Student: The target is the small ribosomal subunit protein bS16 from Alphaproteobacteria: MGLKIRLSRAGAKKRPYYHIVVADSRSPRDGRFIEKLGSYNPMLPQEHADRIRLQGERIMHWVSQGAVPTDRVARFLGHAGLAPMPAYNEQPVQSAPKKKAQERAKAAAGG

The starting nanobody, numbered sequentially, is: QVQLQESGGGLVQAGGSLRLSCAASGNTRGIKNMGWYRQAPGKEREFVAAIFYDGRTSYADSVKGRFTISRDNAKNTVYLQMNSLKPEDTAVYYCASIYFDYWGQGTQVTVSS

Backbone model:
Amino acid sequence: MGLKIRLSRAGAKKRPYYHIVVADSRSPRDGRFIEKLGSYNPMLPQEHADRIRLQGERIMHWVSQGAVPTDRVARFLGHAGLAPMPAYNEQPVQSAPKKKAQERAKAAAGG
Amino acid sequence: QVQLQESGGGLVQAGGSLRLSCAASGNTRGIKNMGWYRQAPGKEREFVAAIFYDGRTSYADSVKGRFTISRDNAKNTVYLQMNSLKPEDTAVYYCASIYFDYWGQGTQVTVSS
């Protein structure tokens, strides 16, 4: 079963807008799809209610049928709480001190 | 499906405080990112405050410093603490899921001068 959940470009060049769709992985990227599962309007502010809309129950149905979200869609699902956040290309964060030794010393000092 | 129910609205004097509650039931995955919105008569619904899955919060400029959004995951409830209320805060207040189209039925807040 080669199903993908992906973005499908719908807007003009300077006004990007996307449908979130499930499609056969063999279909063209902007071609035929099975079902619209939501929308993404990157022109809207982060807190805007319509910036990202997800049909949660339909998305989870297709995931249960083996549909695989692309990286961008997987991030949306992670932020929405429908799926785990995908792995990032992580930058090293500043190293934390050895936590175990510090916690043991702190516990002994504070009781 | 998620059901959202607001409570805590009412009549309050200018300068007073109210705490709104939004209780969620059903599939609680849909309440990771929640917002409060308000609509005064004859006006469009406007954003008030949001709390996101990672705990980050956001506020409309008109309410910064006066309103605080918070969440109790054990109770599946989101709160809006409203302090220093002004007559212009008078509206029906709705809670909503940010990524999903779930809305409560609204609770009236009326601030008298």
């Amino acid at each position: 079963m080669g199903l993908k959940i992906r973005l499908s470009r719908a807007g003009a060049k300077k006004r990007p807008y996307y449908h979130i769709v499930v499609a056969d992985s063999r279909s063209p990227r902007d071609g035929r799809f099975i079902e619209k599962l939501g929308s993404y309007n990157p022109m809207l502010p982060q807190e805007h209610a319509d910036r990202i809309r997800l049909q949660g129950e339909r998305i989870m149905h297709w995931v249960s049928q083996g549909a695989v979200p692309t990286d961008r869609v997987a991030r949306f699902l992670g932020h929405a709480g429908l799926a785990p956040m995908p792995a990032y290309n992580e930058q090293p964060v500043q190293s934390a001190p050895k936590k175990k030794a510090q916690e043991r010393a702190k516990a002994a000092a504070g009781g | 499906q998620v059901q959202l129910q607001e409570s805590g609205g009412g009549l309050v004097q200018a300068g007073g405080s109210l705490r709104l509650s939004c209780a969620a039931s059903g599939n609680t995955r849909g309440i990771k990112n929640m917002g409060w919105y308000r609509q005064a008569p004859g006006k469009e619904r406007e954003f008030v405050a949001a709390i996101f899955y990672d705990g980050r919060t956001s506020y409309a400029d008109s309410v910064k410093g006066r309103f605080t959004i918070s969440r109790d995951n054990a109770k599946n409830t989101v709160y809006l603490q409203m302090n220093s209320l002004k007559p212009e805060d008078t509206a029906v207040y709705y809670c909503a899921s940010i990524y999903f189209d779930y809305w409560g039925q609204g609770t009236q807040v009326t601030v008298s001068s």

Tutor: Every structure and binding outcome here comes from computed predictions, not measurements.

Student: The first mutation is G30Y in CDR1, where glycine makes no steady target contact. Is predicted binding stronger or weaker?

Tutor: Much stronger, so this becomes the parent. Tyr30 lies against the target's Gly56, Glu57 and Leu82 and hydrogen-bonds to both the side chain and backbone of Glu57. Filling an unused site with a ring that can also hydrogen-bond apparently outweighs losing the binder's Tyr53 bond to target His79.

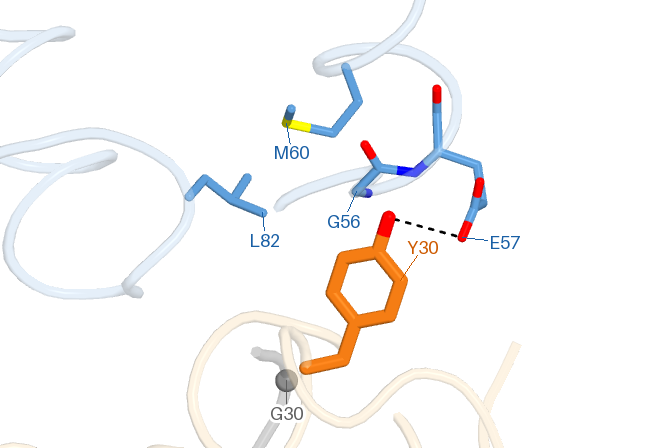
G30Y beside Gly56, Glu57, Met60 and Leu82, with the old side chain gray, the new one orange and target residues blue. Throughout, dashed lines are the polar contacts of just the one model drawn; a bond that most other predictions lack is treated as absent in the text.

Student: Thr28 in CDR1 has no steady contact either. Is predicted binding worse or better with T28P?

Tutor: Neither; it's about the same, and the parent stays. Proline makes no lasting contact, and the loop seems to tolerate its rigidity.

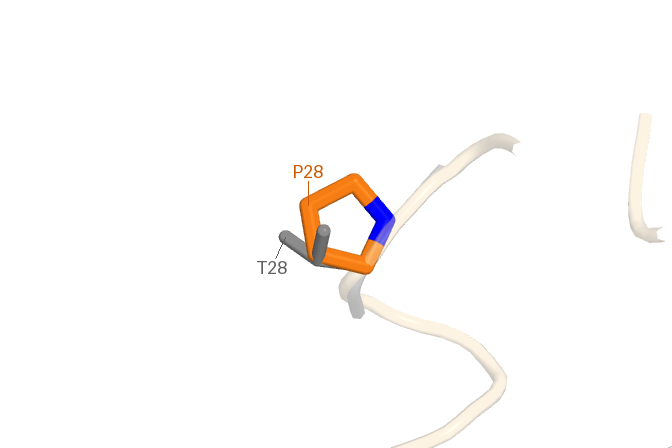
T28P, with no target residue near enough to draw.

Student: In this parent, Phe52 of CDR2 has no firm hold on the target. What's F52Y likely to do to binding?

Tutor: Likely enhance it, and Tyr52 carries forward. It only grazes the target's Glu47. A hydroxyl may suit that polar loop, but so faint a contact doesn't explain the gain.

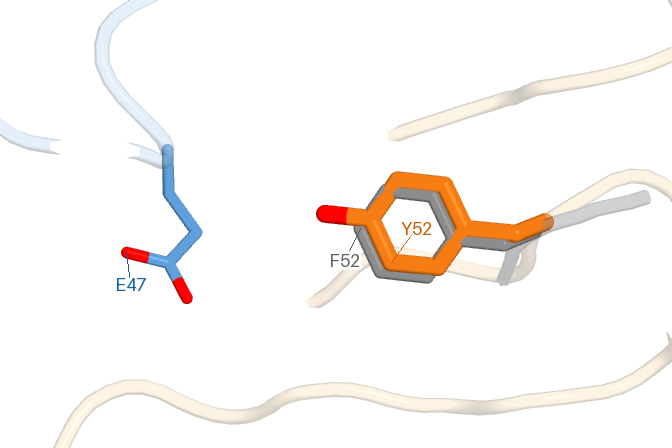
F52Y near the target's Glu47.

Student: Next come R29I, N33Y and Y99H together. Arg29 rests on target Leu82, and Asn33 bonds to the His79 backbone. Tyr99, in CDR3, touches Ile52, Leu54, His79 and Ala80, pairing backbones with Leu54. If built, would this variant be expected to outbind the parent?

Tutor: Probably not; it would fall short. Ile29 keeps Leu82, and His99 keeps most of tyrosine's contacts, adding a bond to the target's Ile52 backbone. Tyr33, though, loses its hydrogen bond and only brushes His79. That may be the cost, but no mutation is isolated.

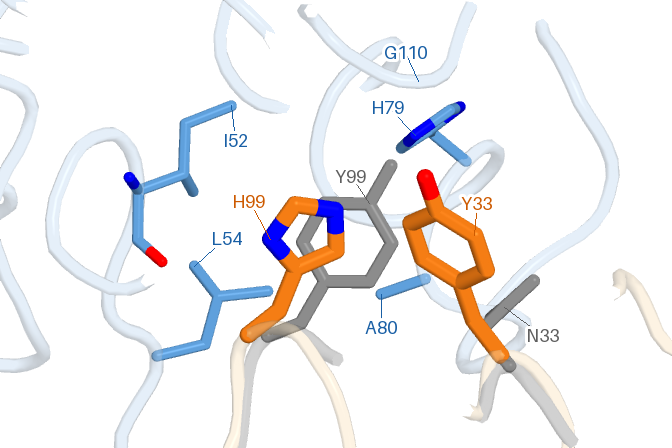
Y99H and N33Y, with the old binder laid onto the new pose, near the target's Ile52, Leu54, His79 and Ala80.

Student: Y30S replaces the tyrosine that bonds to target Glu57 and covers Gly56 and Leu82. Stronger or weaker in the prediction?

Tutor: Much weaker. Ser30 holds no steady contact, and the binder's Arg29 slips off Leu82. A hydroxyl on so short a side chain presumably can't reach.

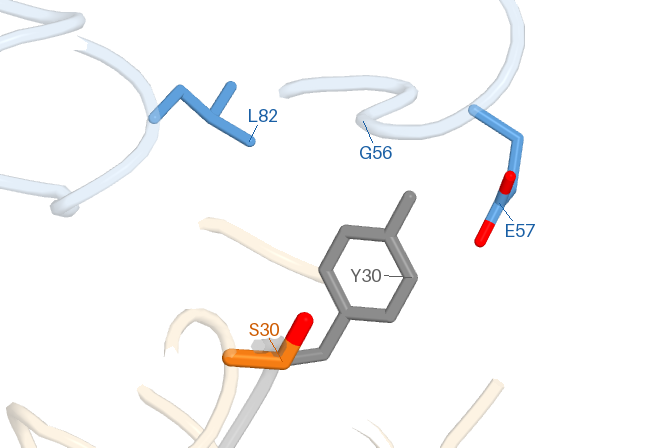
Y30S beside the target's Gly56, Glu57 and Leu82.

Student: Now R29L, K32Q and S58G. Arg29 touches target Leu82, Lys32 skims Gly81, and Ser58 hydrogen-bonds to Glu47. Is modelled binding worse or better?

Tutor: Better, and all three enter the parent. Leu29 nestles against the target's Met60 and Leu82, Gln32 bonds to the Gly81 backbone, and Gly58 hardly meets Glu47. The pose shifts: framework Tyr37 and Phe47 gain target Asp50 and His48 respectively, while Tyr30 gives up Gly56, Leu82 and its bond to the Glu57 backbone. Leucine plausibly suits that greasy patch, but the credit can't be divided.

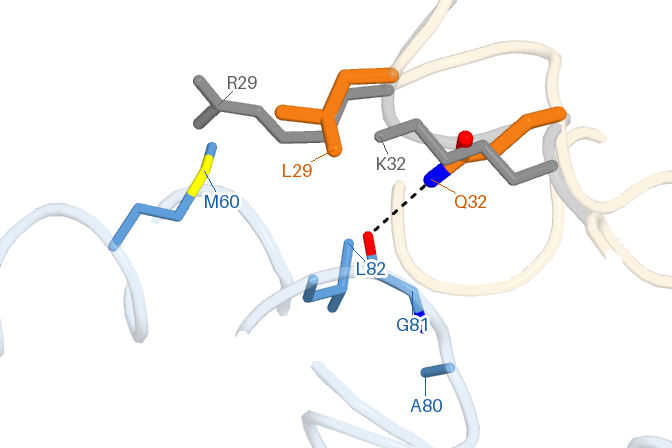
R29L and K32Q beside the target's Met60, Ala80, Gly81 and Leu82.

Student: Asn33 now bonds to the backbone of target Ala80. What's N33L likely to do?

Tutor: Likely diminish binding greatly. The variant has no reliable predicted pose, so there are no contacts to read. Leucine is similar in size but its side chain can't hydrogen-bond, which suggests the amide matters.

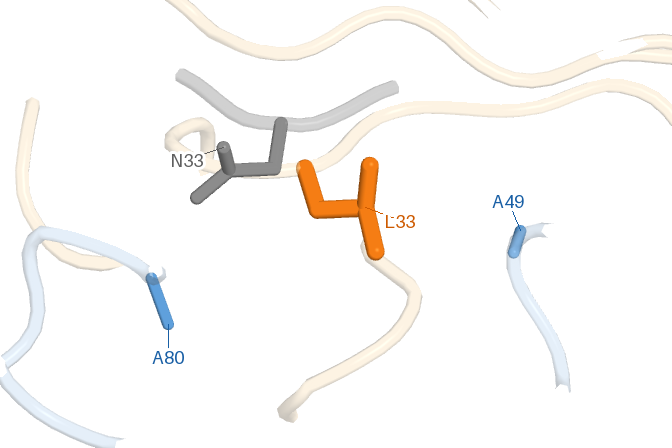
N33L near the target's Ala49 and Ala80.

Student: Tyr30 still leans on target Glu57 and bonds to it. Would a Y30W variant be expected to beat the parent?

Tutor: Probably not; it's predicted to bind worse. Trp30 keeps the packing but loses the bond. Tyrosine seems to offer both reach and a well-placed donor.

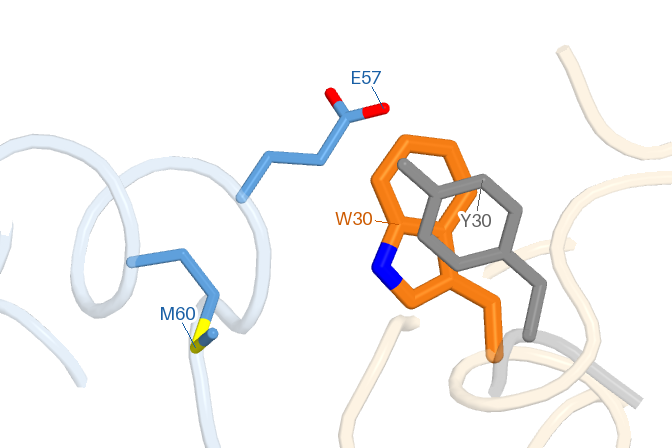
Y30W beside the target's Glu57 and Met60.

Student: Take T28P, L29R and Y53R. Thr28 is free, and Leu29 touches target Met60 and Leu82. Tyr53, in CDR2, bonds to the Gly78 backbone and lies over Ala80 and Gly81. Is predicted binding stronger or weaker?

Tutor: Weaker. Pro28 stays free, Arg29 loses Met60, and the binder's Arg53 keeps Gly78 and Gly81 but not Ala80. Its Tyr30, Gln32 and Arg56 also lose hydrogen bonds. Thinner packing at 29 or 53 could be responsible.

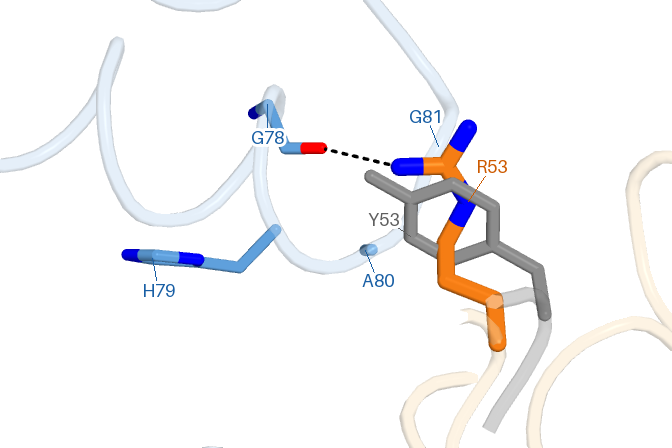
Y53R beside the target's Gly78, His79, Ala80 and Gly81.

Student: From the same parent residues and contacts, is the prediction worse or better with T28P, L29R and Y53I?

Tutor: Far worse. Positions 28 and 29 behave as before, but Ile53 merely grazes target His79. Only position 53 differs from the previous variant, so arginine appears the better substitute, perhaps because it can still bond to Gly78.

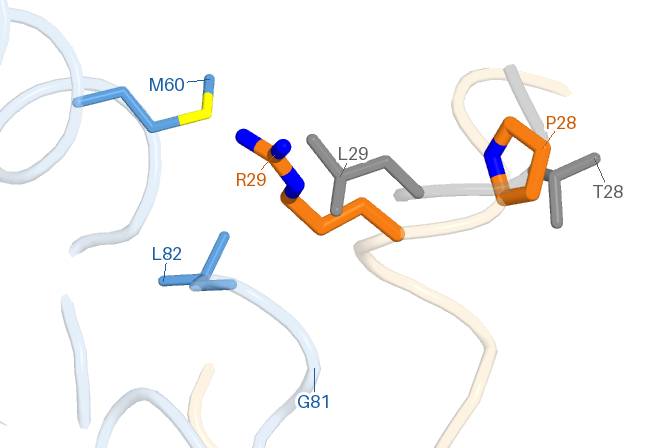
L29R and T28P, with the target's Met60, Gly81 and Leu82.

Student: Tyr102 in CDR3 just brushes target Glu57. What's Y102N likely to do to binding?

Tutor: Likely nothing, so the parent stays. Asn102 has no steady contact, and though the binder's Tyr52 and Tyr99 each gain one, the ring seems dispensable.

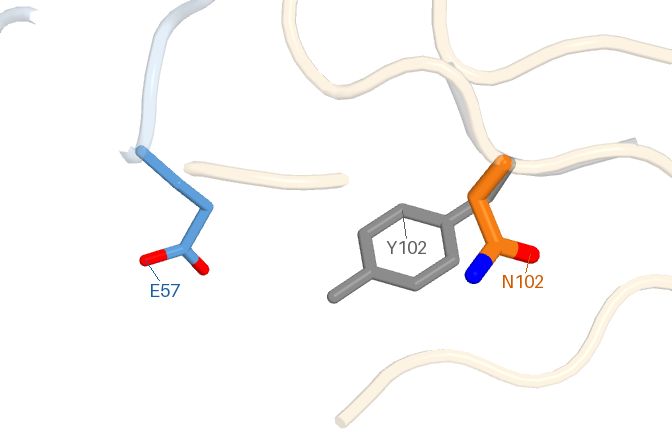
Y102N near the target's Glu57.

Student: Consider L29N, Y52F and Y53R. Leu29 sits on target Met60 and Leu82, and Tyr53 on Gly78, Ala80 and Gly81. Tyr52 now presses against Glu47 and bonds to its backbone. Would this be expected to beat the parent?

Tutor: Probably not; it would fall far short. Asn29 only skims the target, Phe52 loses the backbone bond, and the binder's Arg53 again misses Ala80. The losses may add up, though their shares are unknown.

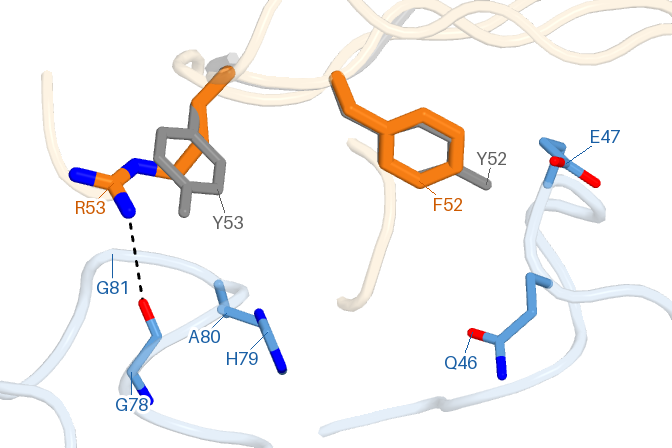
Y53R and Y52F, with the old binder laid onto the new pose, near the target's Glu47 and Gly78 through Gly81.

Student: Y53Q alone replaces the ring that spans target Gly78, Ala80 and Gly81. Is modelled binding stronger or weaker?

Tutor: Weaker. Gln53 bonds to the His79 backbone instead and loses the packing. CDR3 gains contacts, but the binder's Leu29, Gln32 and Arg56 each lose one. A hydrogen bond alone apparently can't replace the ring.

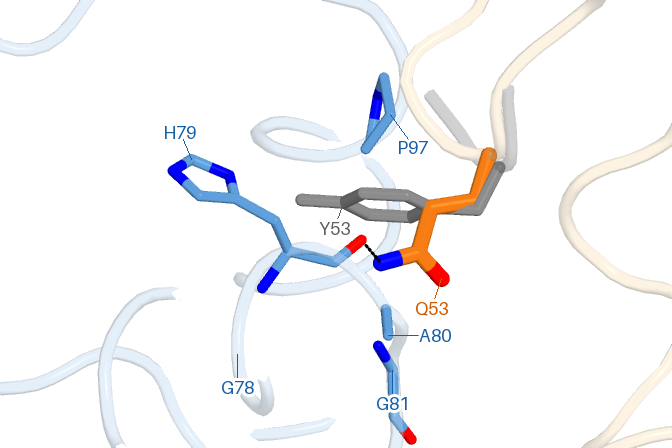
Y53Q, with the old binder laid onto the new pose, near the target's Gly78, His79, Ala80 and Gly81.

Student: Tyr52 packs against target Glu47 and bonds to its backbone. Is predicted binding worse or better with Y52F alone?

Tutor: Worse. Phe52 keeps the packing without the bond. Only the hydroxyl is removed, which points to that bond as tyrosine's advantage.

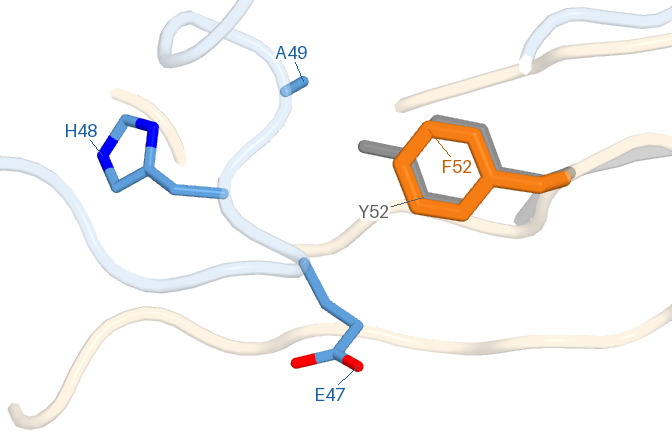
Y52F beside the target's Glu47, His48 and Ala49.

Student: Then Y30K, Y53E and T57K. Tyr30 holds target Glu57, Tyr53 holds Gly78, Ala80 and Gly81, and Thr57 grazes Glu47. What are they likely to do to binding?

Tutor: Likely diminish it. Lys30 forms a salt bridge with Glu57, and Lys57 still only grazes Glu47. But Glu53 has no steady contact, and the binder's Leu29 and Gln32 lose theirs. Glutamate can't donate to a backbone carbonyl, which may matter, though lysine's own effect at 30 remains unknown.

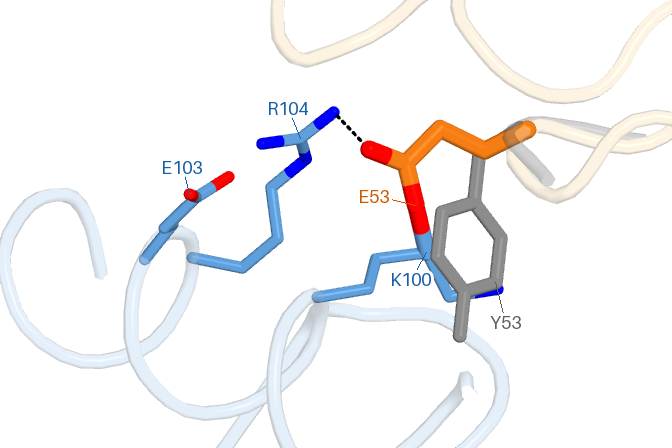
Y53E, with the old binder laid onto the new pose, and the target's Lys100, Glu103 and Arg104.

Student: Y52H puts a smaller ring where tyrosine grips target Glu47. Would that be expected to beat the parent?

Tutor: Probably not; it's predicted to be far worse. His52 makes no lasting contact, and the binder's Arg56 loses its packing and salt bridge with Glu47. Histidine may be too short to keep that loop in place.

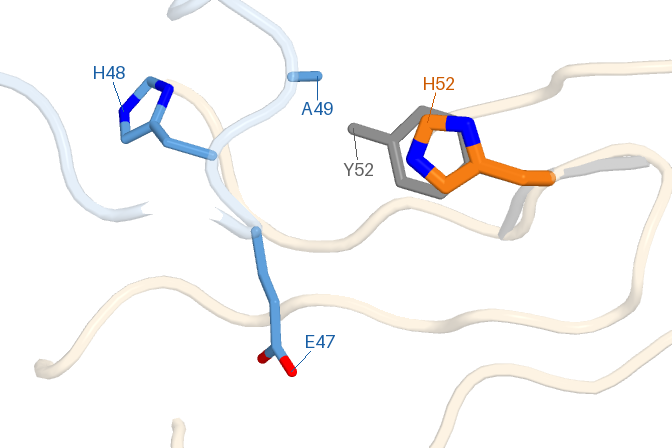
Y52H beside the target's Glu47, His48 and Ala49.

Student: Y53S shrinks the side chain that covers target Ala80 and Gly81 and bonds to Gly78. Is predicted binding stronger or weaker?

Tutor: Much weaker. Ser53 scarcely reaches His79, and the binder's Leu29, Gln32 and Arg56 lose contacts too. Serine presumably lacks both the length and the surface of tyrosine.

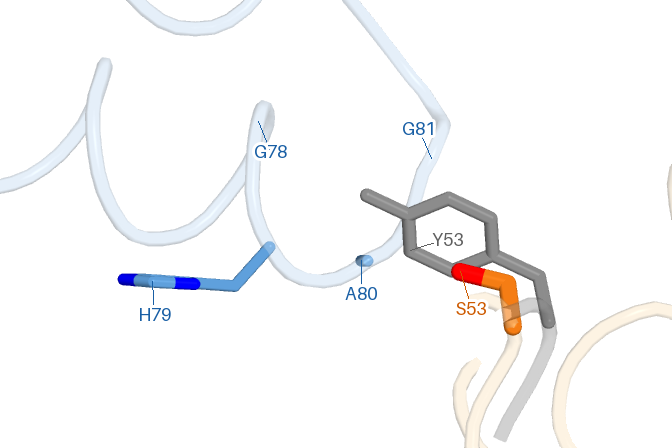
Y53S beside the target's Gly78, His79, Ala80 and Gly81.

Student: Which design comes out best overall?

Tutor: The parent carrying R29L, G30Y, K32Q, F52Y and S58G, with a confidently modelled interface and far stronger predicted binding than the start: QVQLQESGGGLVQAGGSLRLSCAASGNTLYIQNMGWYRQAPGKEREFVAAIYYDGRTGYADSVKGRFTISRDNAKNTVYLQMNSLKPEDTAVYYCASIYFDYWGQGTQVTVSS

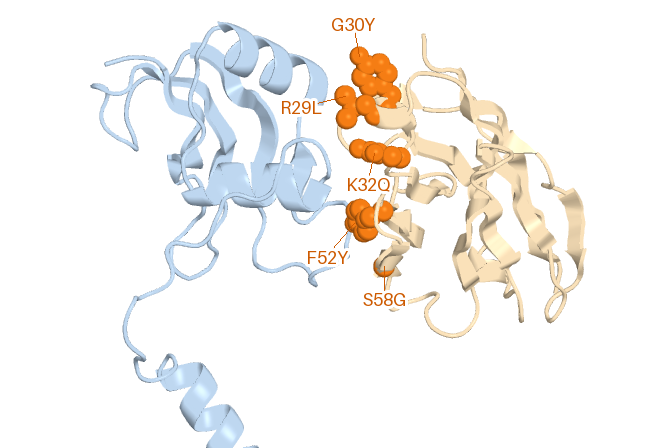
The final complex, with the target pale blue, the binder pale orange and side chains that differ from the start as orange spheres.

Student: So what does this target want from a binder?

Tutor: The predictions favor tyrosines that both pack and hydrogen-bond: Tyr30 at the target's Glu57, Tyr52 at its Glu47, and Tyr53 along its Gly78 to Gly81. They also favor Asn33 bonding to the target's Ala80 backbone. Leu29 on Met60 and Leu82, and Gln32 at the Gly81 backbone, look useful, though neither is tested alone.

The binder's Arg56 adds a salt bridge to Glu47, its Tyr99 and Phe100 cover target Leu54, Met60, Ala80 and Leu82, and framework Tyr37 and Phe47 meet the loop from His48 to Asp50; their individual worth is untested. Positions 28 and 102 tolerate the changes tried. The predictions argue against short side chains at 30, 52 and 53, and against replacements that give up the hydrogen bonds at 30, 33 and 52.